Side-chain replacements in a minibinder against an RHS-family protein

An arginine projects from a helix of the target, an RHS-family protein from Bacillales, just past a loop that offers a proline and an isoleucine as a small nonpolar patch. Much of the remaining site is lined with lysines and histidines.

Target sequence: MPKSLIDTKPKNSPAPDKWVKKGGTITIKEDGVWEYTNKKGQTVRYIDGYPDFSPYAHPKVQPVHIEFGHPINRPQDYKLANIKAGLSENSEPPVPSLNRPPSGYVWHHYQDGKTMVLVDKKVHAEFTHSGGISKTKELMRGE

Starting binder, 88 residues: NEELEKAKEKAEEIKNEMFSEVLELEPEEEAYEELYNLDEYYYAIKTLVNDGDDEDDYEMLLDKLEDFYESVELIEKLVEIEKKRLAQ

Co-folded model of the target and the binder:
């Protein structure tokens, strides 16, 4: 992949050259949407620089709105999300405790600053952004 | 395994240290954004150490460790920039 194209990747997406080296593929649509596909055939679309995890959201738990911790406070945000979603140790799906997600999932902090989406935890981990590598090198050079 | 657990524990310790250093400076929003990124990398590491079960998960873990430590370097740089700004 050309370096100039790599520099135009969605801000919150994996590093394209690392993705391809791991056996992944990338499709760039005419509307500017990048689609990252892993070796298993799972695809995440990056819209306006952010991942769309909706295809990997829990089928029975709707997104919820909370007030995000600032700075991030993941246990507290998870507790608020579980409460808003009506989840407990006795719900379906159950949570192991109020500050932890249902097994197999994580609460994704959506880019709007208020929405939590319950997403497959391995998909979320794999498609977590790695754009920080590029920015780190730019700041080091700028010194 | 024991090595992976130690790597996870070290990453958590470093993350907590970075949070403490940054929050003490009352920084600009860019530094808060990088704490968010660091926490995301740490949580991915935690997920892969706790629940990883194949070679692909291990390769992914190594990737996230690299991302994590590069984020630490960026945060240390941002801390130095914030210290210079506050000294004005």
């Amino acid at each position: 992949m050309p370096k100039s194209l790599i520099d135009t990747k969605p801000k919150n997406s994996p590093a394209p050259d690392k993705w391809v080296k791991k056996g992944g593929t990338i499709t760039i649509k005419e509307d500017g949407v990048w689609e990252y596909t892993n070796k298993k055939g799972q695809t995440v679309r990056y819209i306006d620089g952010y991942p769309d995890f909706s295809p990997y959201a829990h089928p029975k738990v709707q997104p919820v709105h909370i007030e995000f911790g600032h700075p991030i406070n993941r246990p507290q945000d998870y507790k608020l999300a579980n409460i808003k979603a009506g989840l407990s140790e006795n719900s379906e799906p159950p949570v192991p405790s109020l500050n932890r997600p249902p097994s197999g999932y994580v609460w994704h902090h959506y880019q709007d600053g208020k929405t939590m989406v319950l997403v497959d935890k391995k998909v979320h981990a794999e498609f977590t952004h790695s754009g920080g590598i590029s920015k780190t090198k730019e700041l080091m050079r700028g010194e | 395994n024991e090595e992976l657990e130690k790597a996870k524990e070290k990453a958590e310790e470093i993350k907590n240290e970075m949070f403490s250093e940054v929050l003490e400076l009352e920084p600009e929003e860019e530094a808060y954004e990088e704490l968010y990124n660091l926490d995301e990398y740490y949580y991915a590491i935690k997920t892969l150490v706790n629940d990883g079960d194949d070679e692909d998960d291990y390769e992914m873990l190594l990737d996230k460790l690299e991302d994590f430590y590069e984020s630490v370097e960026l945060i240390e740089k941002l801390v130095e920039i914030e210290k210079k700004r506050l000294a004005q």

All structures and binding effects described here are computed, and none has been measured. In the starting model, binder helix 2 lies across target I72, R74, A125 and H129. Helix 1 meets target P71 and I72, while acidic residues in helix 3 and the preceding loop pair with target lysines. Each candidate carries one replacement in the best design so far, the incumbent, and is compared with it.

I81→L, in helix 3, likely makes the binder neither tighter nor looser than the starting design. Both isomers only graze E143, the last residue of the target, so moving the branch point changes little at this edge. The starting design remains the incumbent.

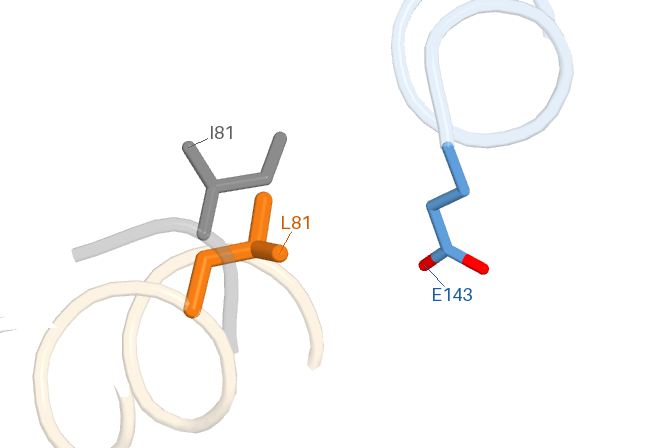
I81→L beside target E143, with the old side chain in gray, the new one in orange and the target residue in blue. Throughout, dashed lines are the polar contacts of just the one model drawn; only those that persist from model to model count as bonds in the text.

F19→I, in helix 1, has no appreciable predicted effect on binding. The phenylalanine rests against target I72, whereas the smaller isoleucine only brushes P71 and I72. The pose shifts, with binder N37 meeting target S130 and binder Y32 leaving target H70. These changes may offset one another, and F19 stays.

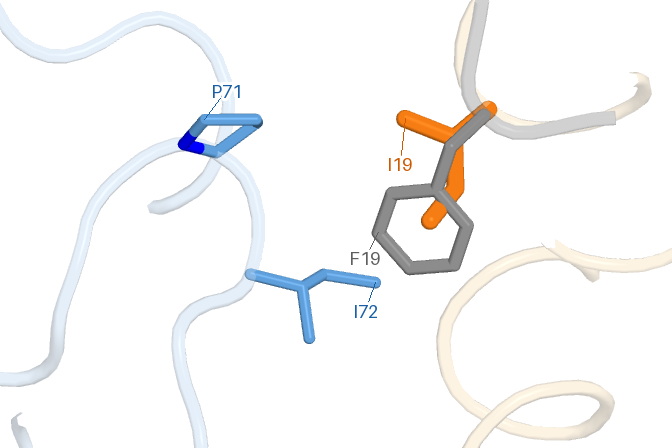
F19→I with target P71 and I72.

E28→P is predicted to render the binder neither more nor less potent at binding the target. Neither residue makes a lasting target contact from this loop ahead of helix 2. The loop appears to accept proline's restricted backbone, but the replacement is not carried forward.

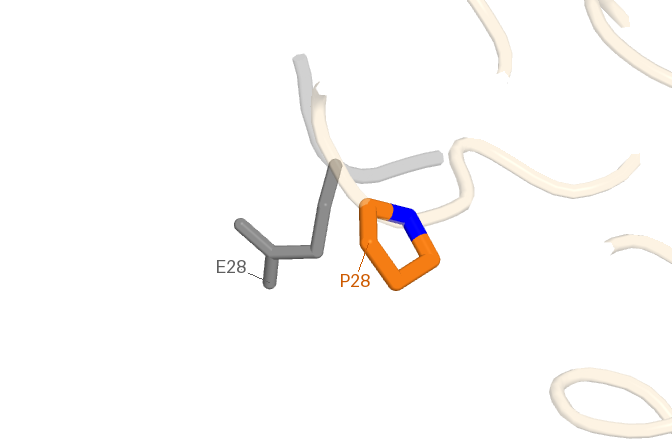
E28→P, with the old binder laid onto the new pose and no target residue near enough to draw.

Y43→V, in helix 2, likely makes a far tighter binder than the incumbent. Tyrosine lies against target R74 and Y78, while valine touches R74 alone. The Y78 contact also disappears with I81→L and E28→P, so its loss is unlikely to explain the gain. A compact side chain may fit better beside the arginine, though the contacts do not establish this. The candidate becomes the incumbent.

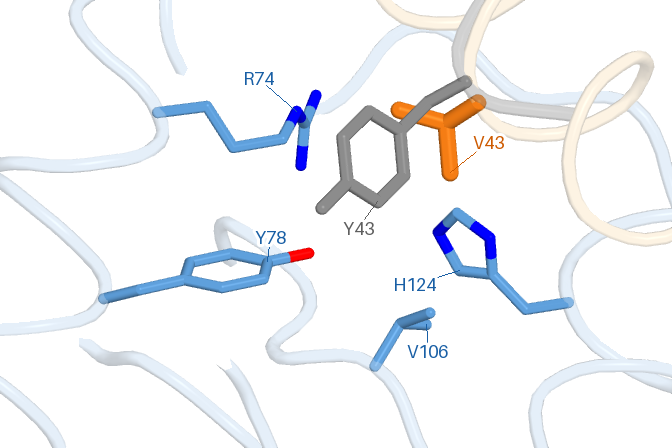
Y43→V with target R74, Y78, V106 and H124.

D39→N, one turn earlier in helix 2, is computed to be strongly unfavorable for binding. Aspartate sits against target I72 and forms a salt bridge with R74. Asparagine, similar in size but uncharged, scarcely touches either, which suggests that the charge holds this part of the interface together. Gains elsewhere, including a salt bridge from binder D63 to target K18, do not compensate, and D39 is retained.

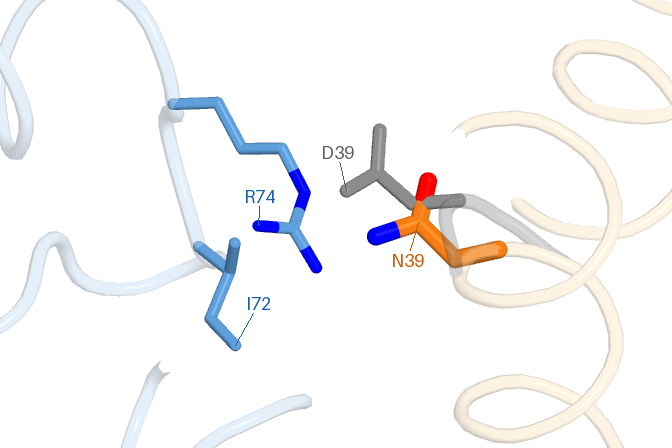
D39→N with target I72 and R74.

L48→Q, late in helix 2, leaves predicted binding potency about where it was. The nonpolar and polar side chains alike only skim target A125, so the position seems to ask little of either. Binder K77 gains a contact with target M140, without evident benefit, and the incumbent stands.

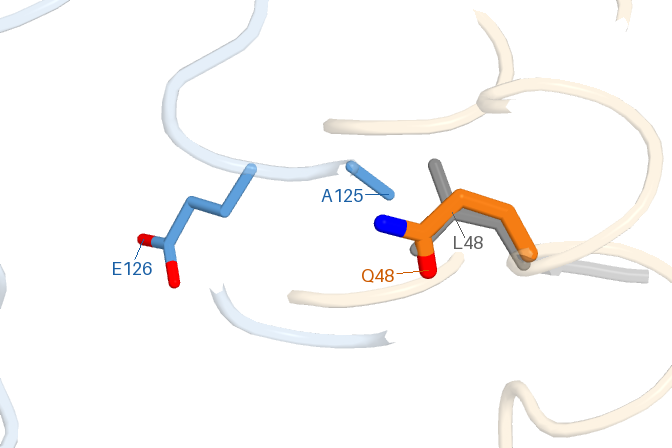
L48→Q with target A125 and E126.

Y36→F, in helix 2, is expected to tighten binding. In the incumbent, the tyrosine lies against target I72 and I133. Phenylalanine keeps I72 and meets H109 in place of I133. A ring without a hydroxyl may settle more easily here, since burying a polar group without a partner is costly. Elsewhere, binder N37 and D51 gain packing against target S130 and K121, respectively, and binder E33 loses its salt bridge to target K11. F36 joins V43 in the new incumbent.

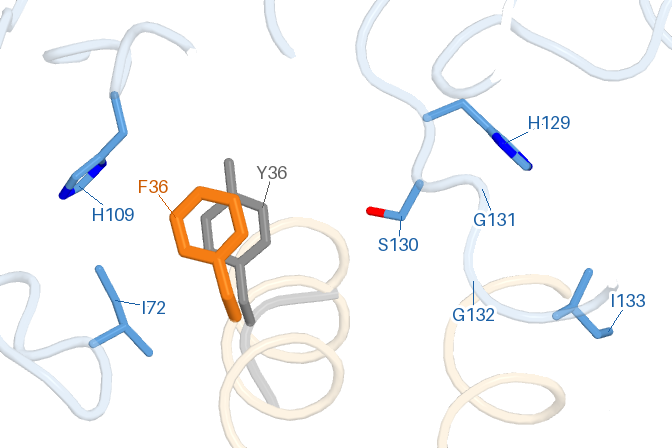
Y36→F with target I72, H109 and the stretch from H129 to I133.

D56→N, early in helix 3, is modelled as neutral for binding. Aspartate packs against target K39 and pairs with its charge, whereas asparagine makes only glancing contact. The same chemical change is very costly at position 39 of the binder, so salt bridges evidently differ in value, perhaps with their exposure to water. The incumbent keeps D56.

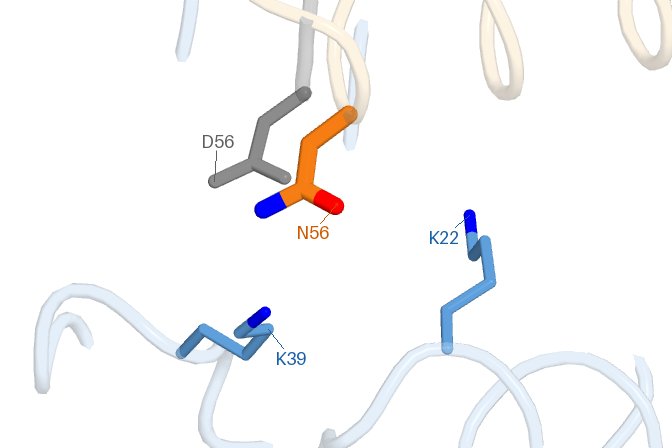
D56→N with target K22 and K39.

L78→N, in helix 3, renders the binder no more or less potent in the prediction. Leucine leans on target T136, and the polar asparagine finds no steady partner. Binder N37 and Y41 also lose packing against target S130, while binder K64 gains it against target E126. The leucine contact appears dispensable, but the candidate is not adopted.

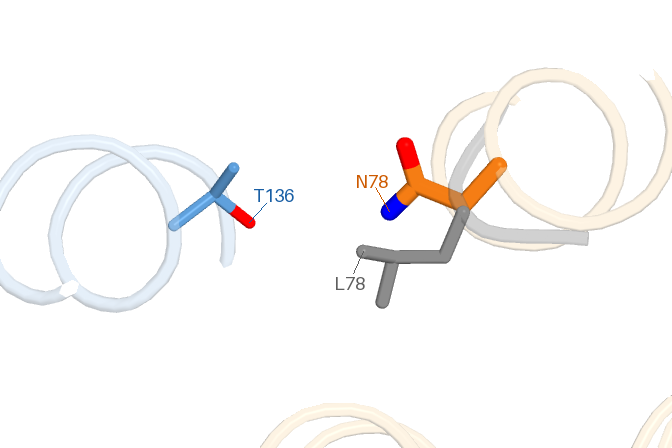
L78→N with target T136.

E9→K, in helix 1, likely leaves the binder as tight as the incumbent. Neither side chain engages the target steadily, which probably explains why a charge reversal is tolerated despite the basic site. A hydrogen bond appears between binder E34 and target S134 without altering the outcome, and E9 stays.

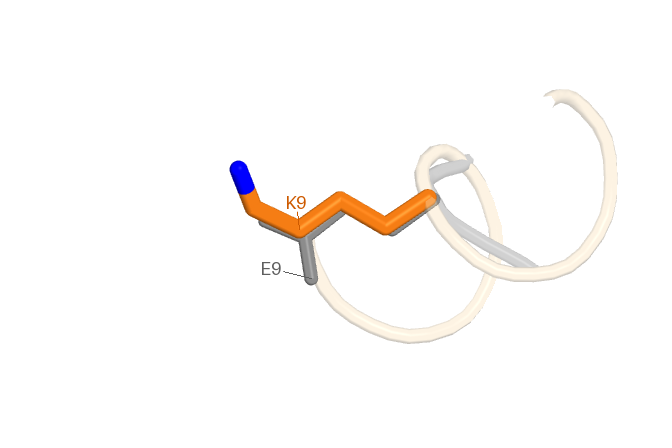
E9→K, with no target residue near enough to draw.

E30→L, near the start of helix 2, is predicted to be neither favorable nor unfavorable. Glutamate hydrogen-bonds to target T136. The leucine side chain cannot, and only brushes K135, T136 and L139. Binder E34 takes up a hydrogen bond to T136, possibly covering the loss. The incumbent is unchanged.

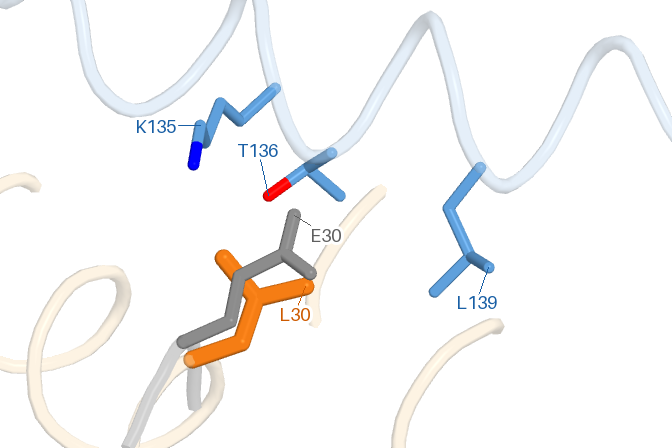
E30→L with target K135, T136 and L139.

Y41→H, in the middle of helix 2, yields a binder of about the same computed potency. Tyrosine lies along target H129 and S130 and hydrogen-bonds to the S130 backbone, while the shorter histidine hardly reaches S130. Binder T47 also loses its packing against target K122. The contacts do not explain why these losses cost so little. Y41 is kept.

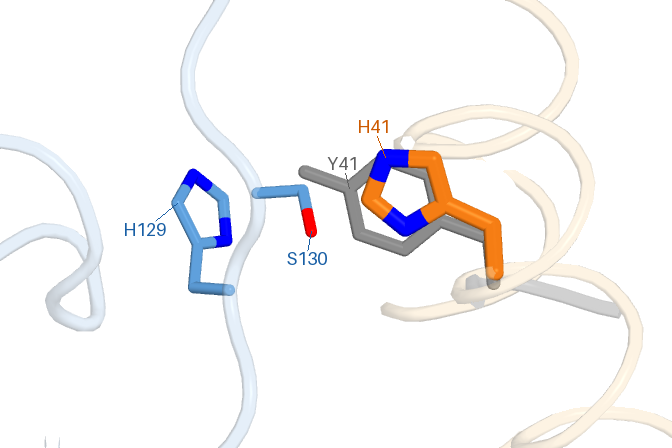
Y41→H with target H129 and S130.

N50→E, near the end of helix 2, likely neither tightens nor loosens binding. Like the asparagine, the glutamate has no lasting target contact, and small rearrangements around binder E29, N37 and Y41 bring no net change. Extra negative charge without a partner seems to offer little, and the candidate is set aside.

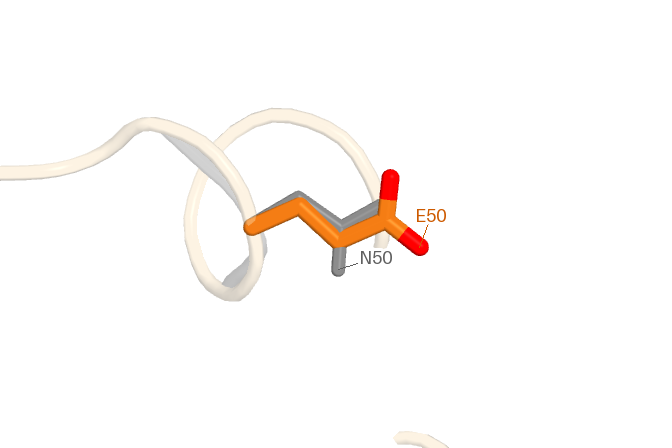
N50→E, with no target residue close enough to be shown.

D53→E, in the loop between helices 2 and 3, has essentially no modelled effect on binding. Both acids form a salt bridge with target K122. A loop and a flexible lysine can presumably absorb the extra methylene group between them. D53 remains.

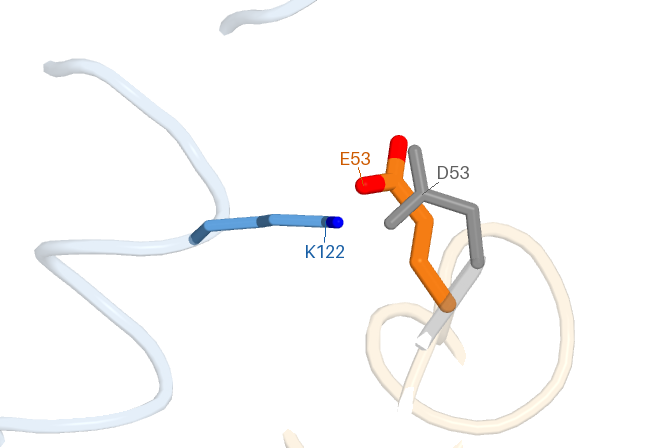
D53→E with target K122.

E30→R is predicted to render the binder far less potent at binding the target. The hydrogen bond from this helix 2 position to target T136 disappears, and arginine finds no steady contact. Binder L23 and E29 also let go of target P71 and H70, respectively, and new polar contacts with target K11, H124 and H129 do not make up the difference. Because leucine gives up the same hydrogen bond harmlessly, the likelier cause is arginine's length or positive charge near target lysines such as K135. The incumbent keeps E30.

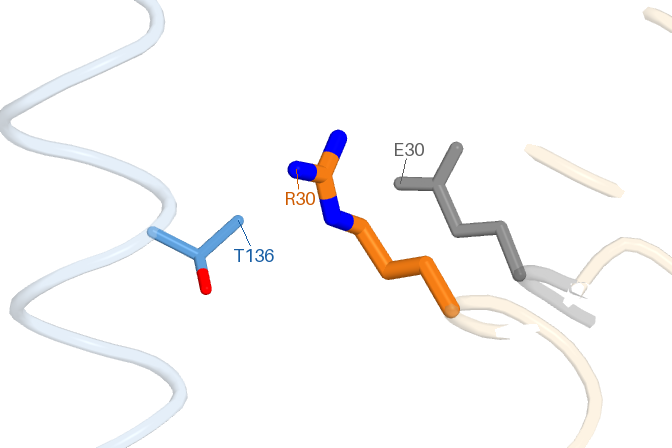
E30→R with target T136, the old binder laid onto the new pose.

L78→Q likely gives a binder neither tighter nor looser than the incumbent. Glutamine, though longer than asparagine, also fails to keep leucine's contact with target T136. Together, the two polar replacements suggest that this packing late in helix 3 contributes little. L78 stays.

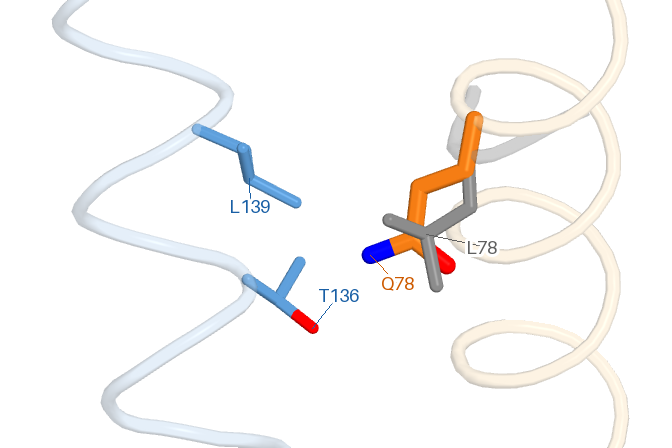
L78→Q with target T136 and L139.

E40→D, in helix 2, is unfavorable for predicted binding. Either acid forms a salt bridge with target R74, so charge alone does not account for the result. With aspartate, binder N37 and Y41 lose their packing against target S130. The shorter side chain may reach the arginine only at some cost to the neighboring fit, and E40 is retained.

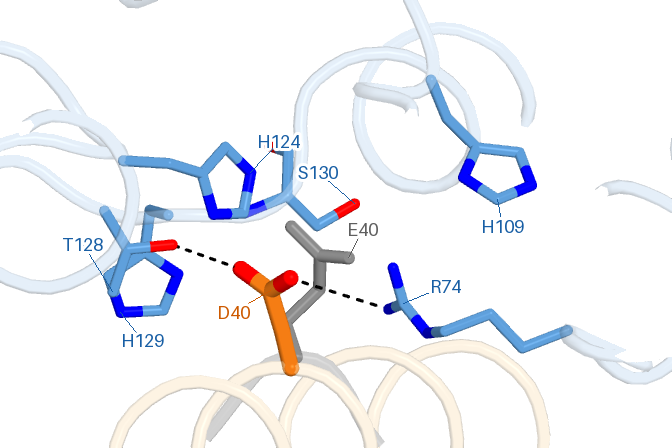
E40→D with target R74, H109, H124, T128, H129 and S130.

K64→H, in helix 3, is expected to leave binding potency much the same. Lysine hydrogen-bonds to the target backbone at A125 and T128, whereas the shorter histidine keeps the bond to A125 only. The reach to T128 appears unnecessary, and the incumbent stands.

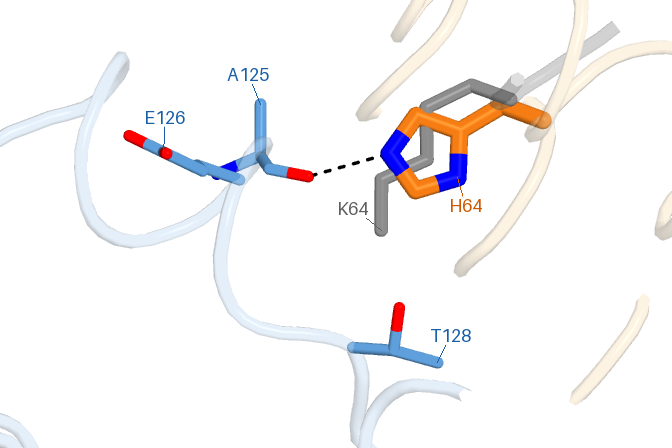
K64→H with target A125, E126 and T128.

F19→Y, in helix 1, likely makes the binder no tighter and no looser. The ring's packing moves from target I72 to P71, and the tyrosine hydrogen-bonds to the I72 backbone. Binder E29 and L35 gain packing against target H70 and P71, respectively, but binder D39 loses its packing against I72. The exchange appears roughly even, and F19 is kept.

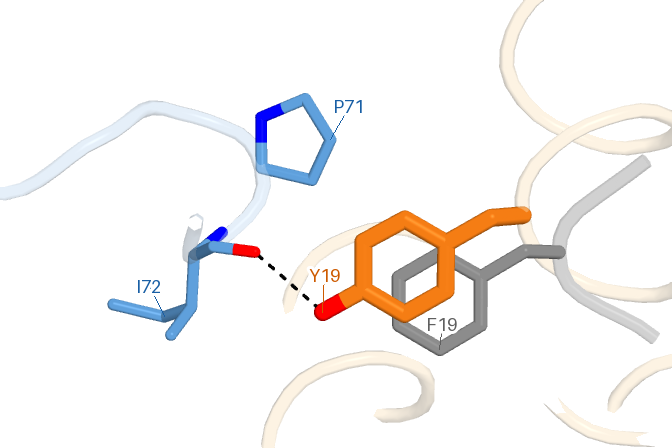
F19→Y with target P71 and I72.

The best design overall carries Y43→V and Y36→F. It is predicted to bind far better than the starting design, and its interface is modelled with confidence.

Final sequence: NEELEKAKEKAEEIKNEMFSEVLELEPEEEAYEELFNLDEYYVAIKTLVNDGDDEDDYEMLLDKLEDFYESVELIEKLVEIEKKRLAQ

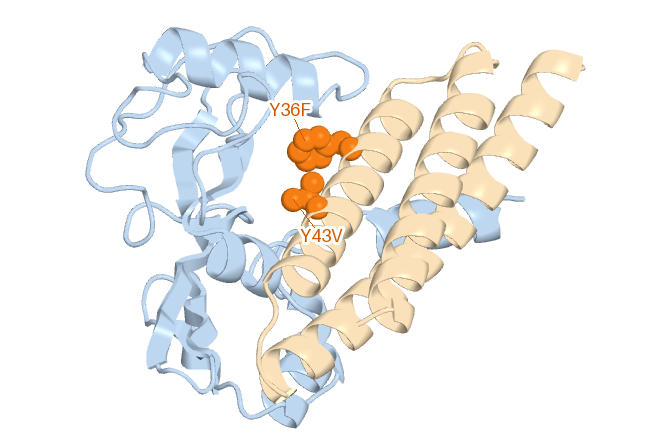
The final complex, with the target in pale blue, the binder in pale orange and the changed side chains, F36 and V43, as orange spheres.

The predictions favor a binder whose helix 2 is closely fitted around target R74 and I72. Binder position 39 calls for a negative charge, with aspartate far ahead of its amide, and position 40 prefers the reach of glutamate to that of aspartate. Beside these acids, compact valine at 43 suits the arginine much better than tyrosine does, and phenylalanine is preferred to tyrosine at 36, against target I72 and H109.

Around that center, the predictions are more permissive. Binder position 19 accepts isoleucine or either aromatic residue tested beside target P71 and I72, position 53 accepts either acid opposite target K122, and the replacements tested at 41, 48, 56, 64, 78 and 81 change little. The changes to avoid in the binder are neutralizing D39, shortening E40, restoring tyrosine at 43 or 36, and placing arginine at 30, where glutamate and leucine are expected to serve about equally well.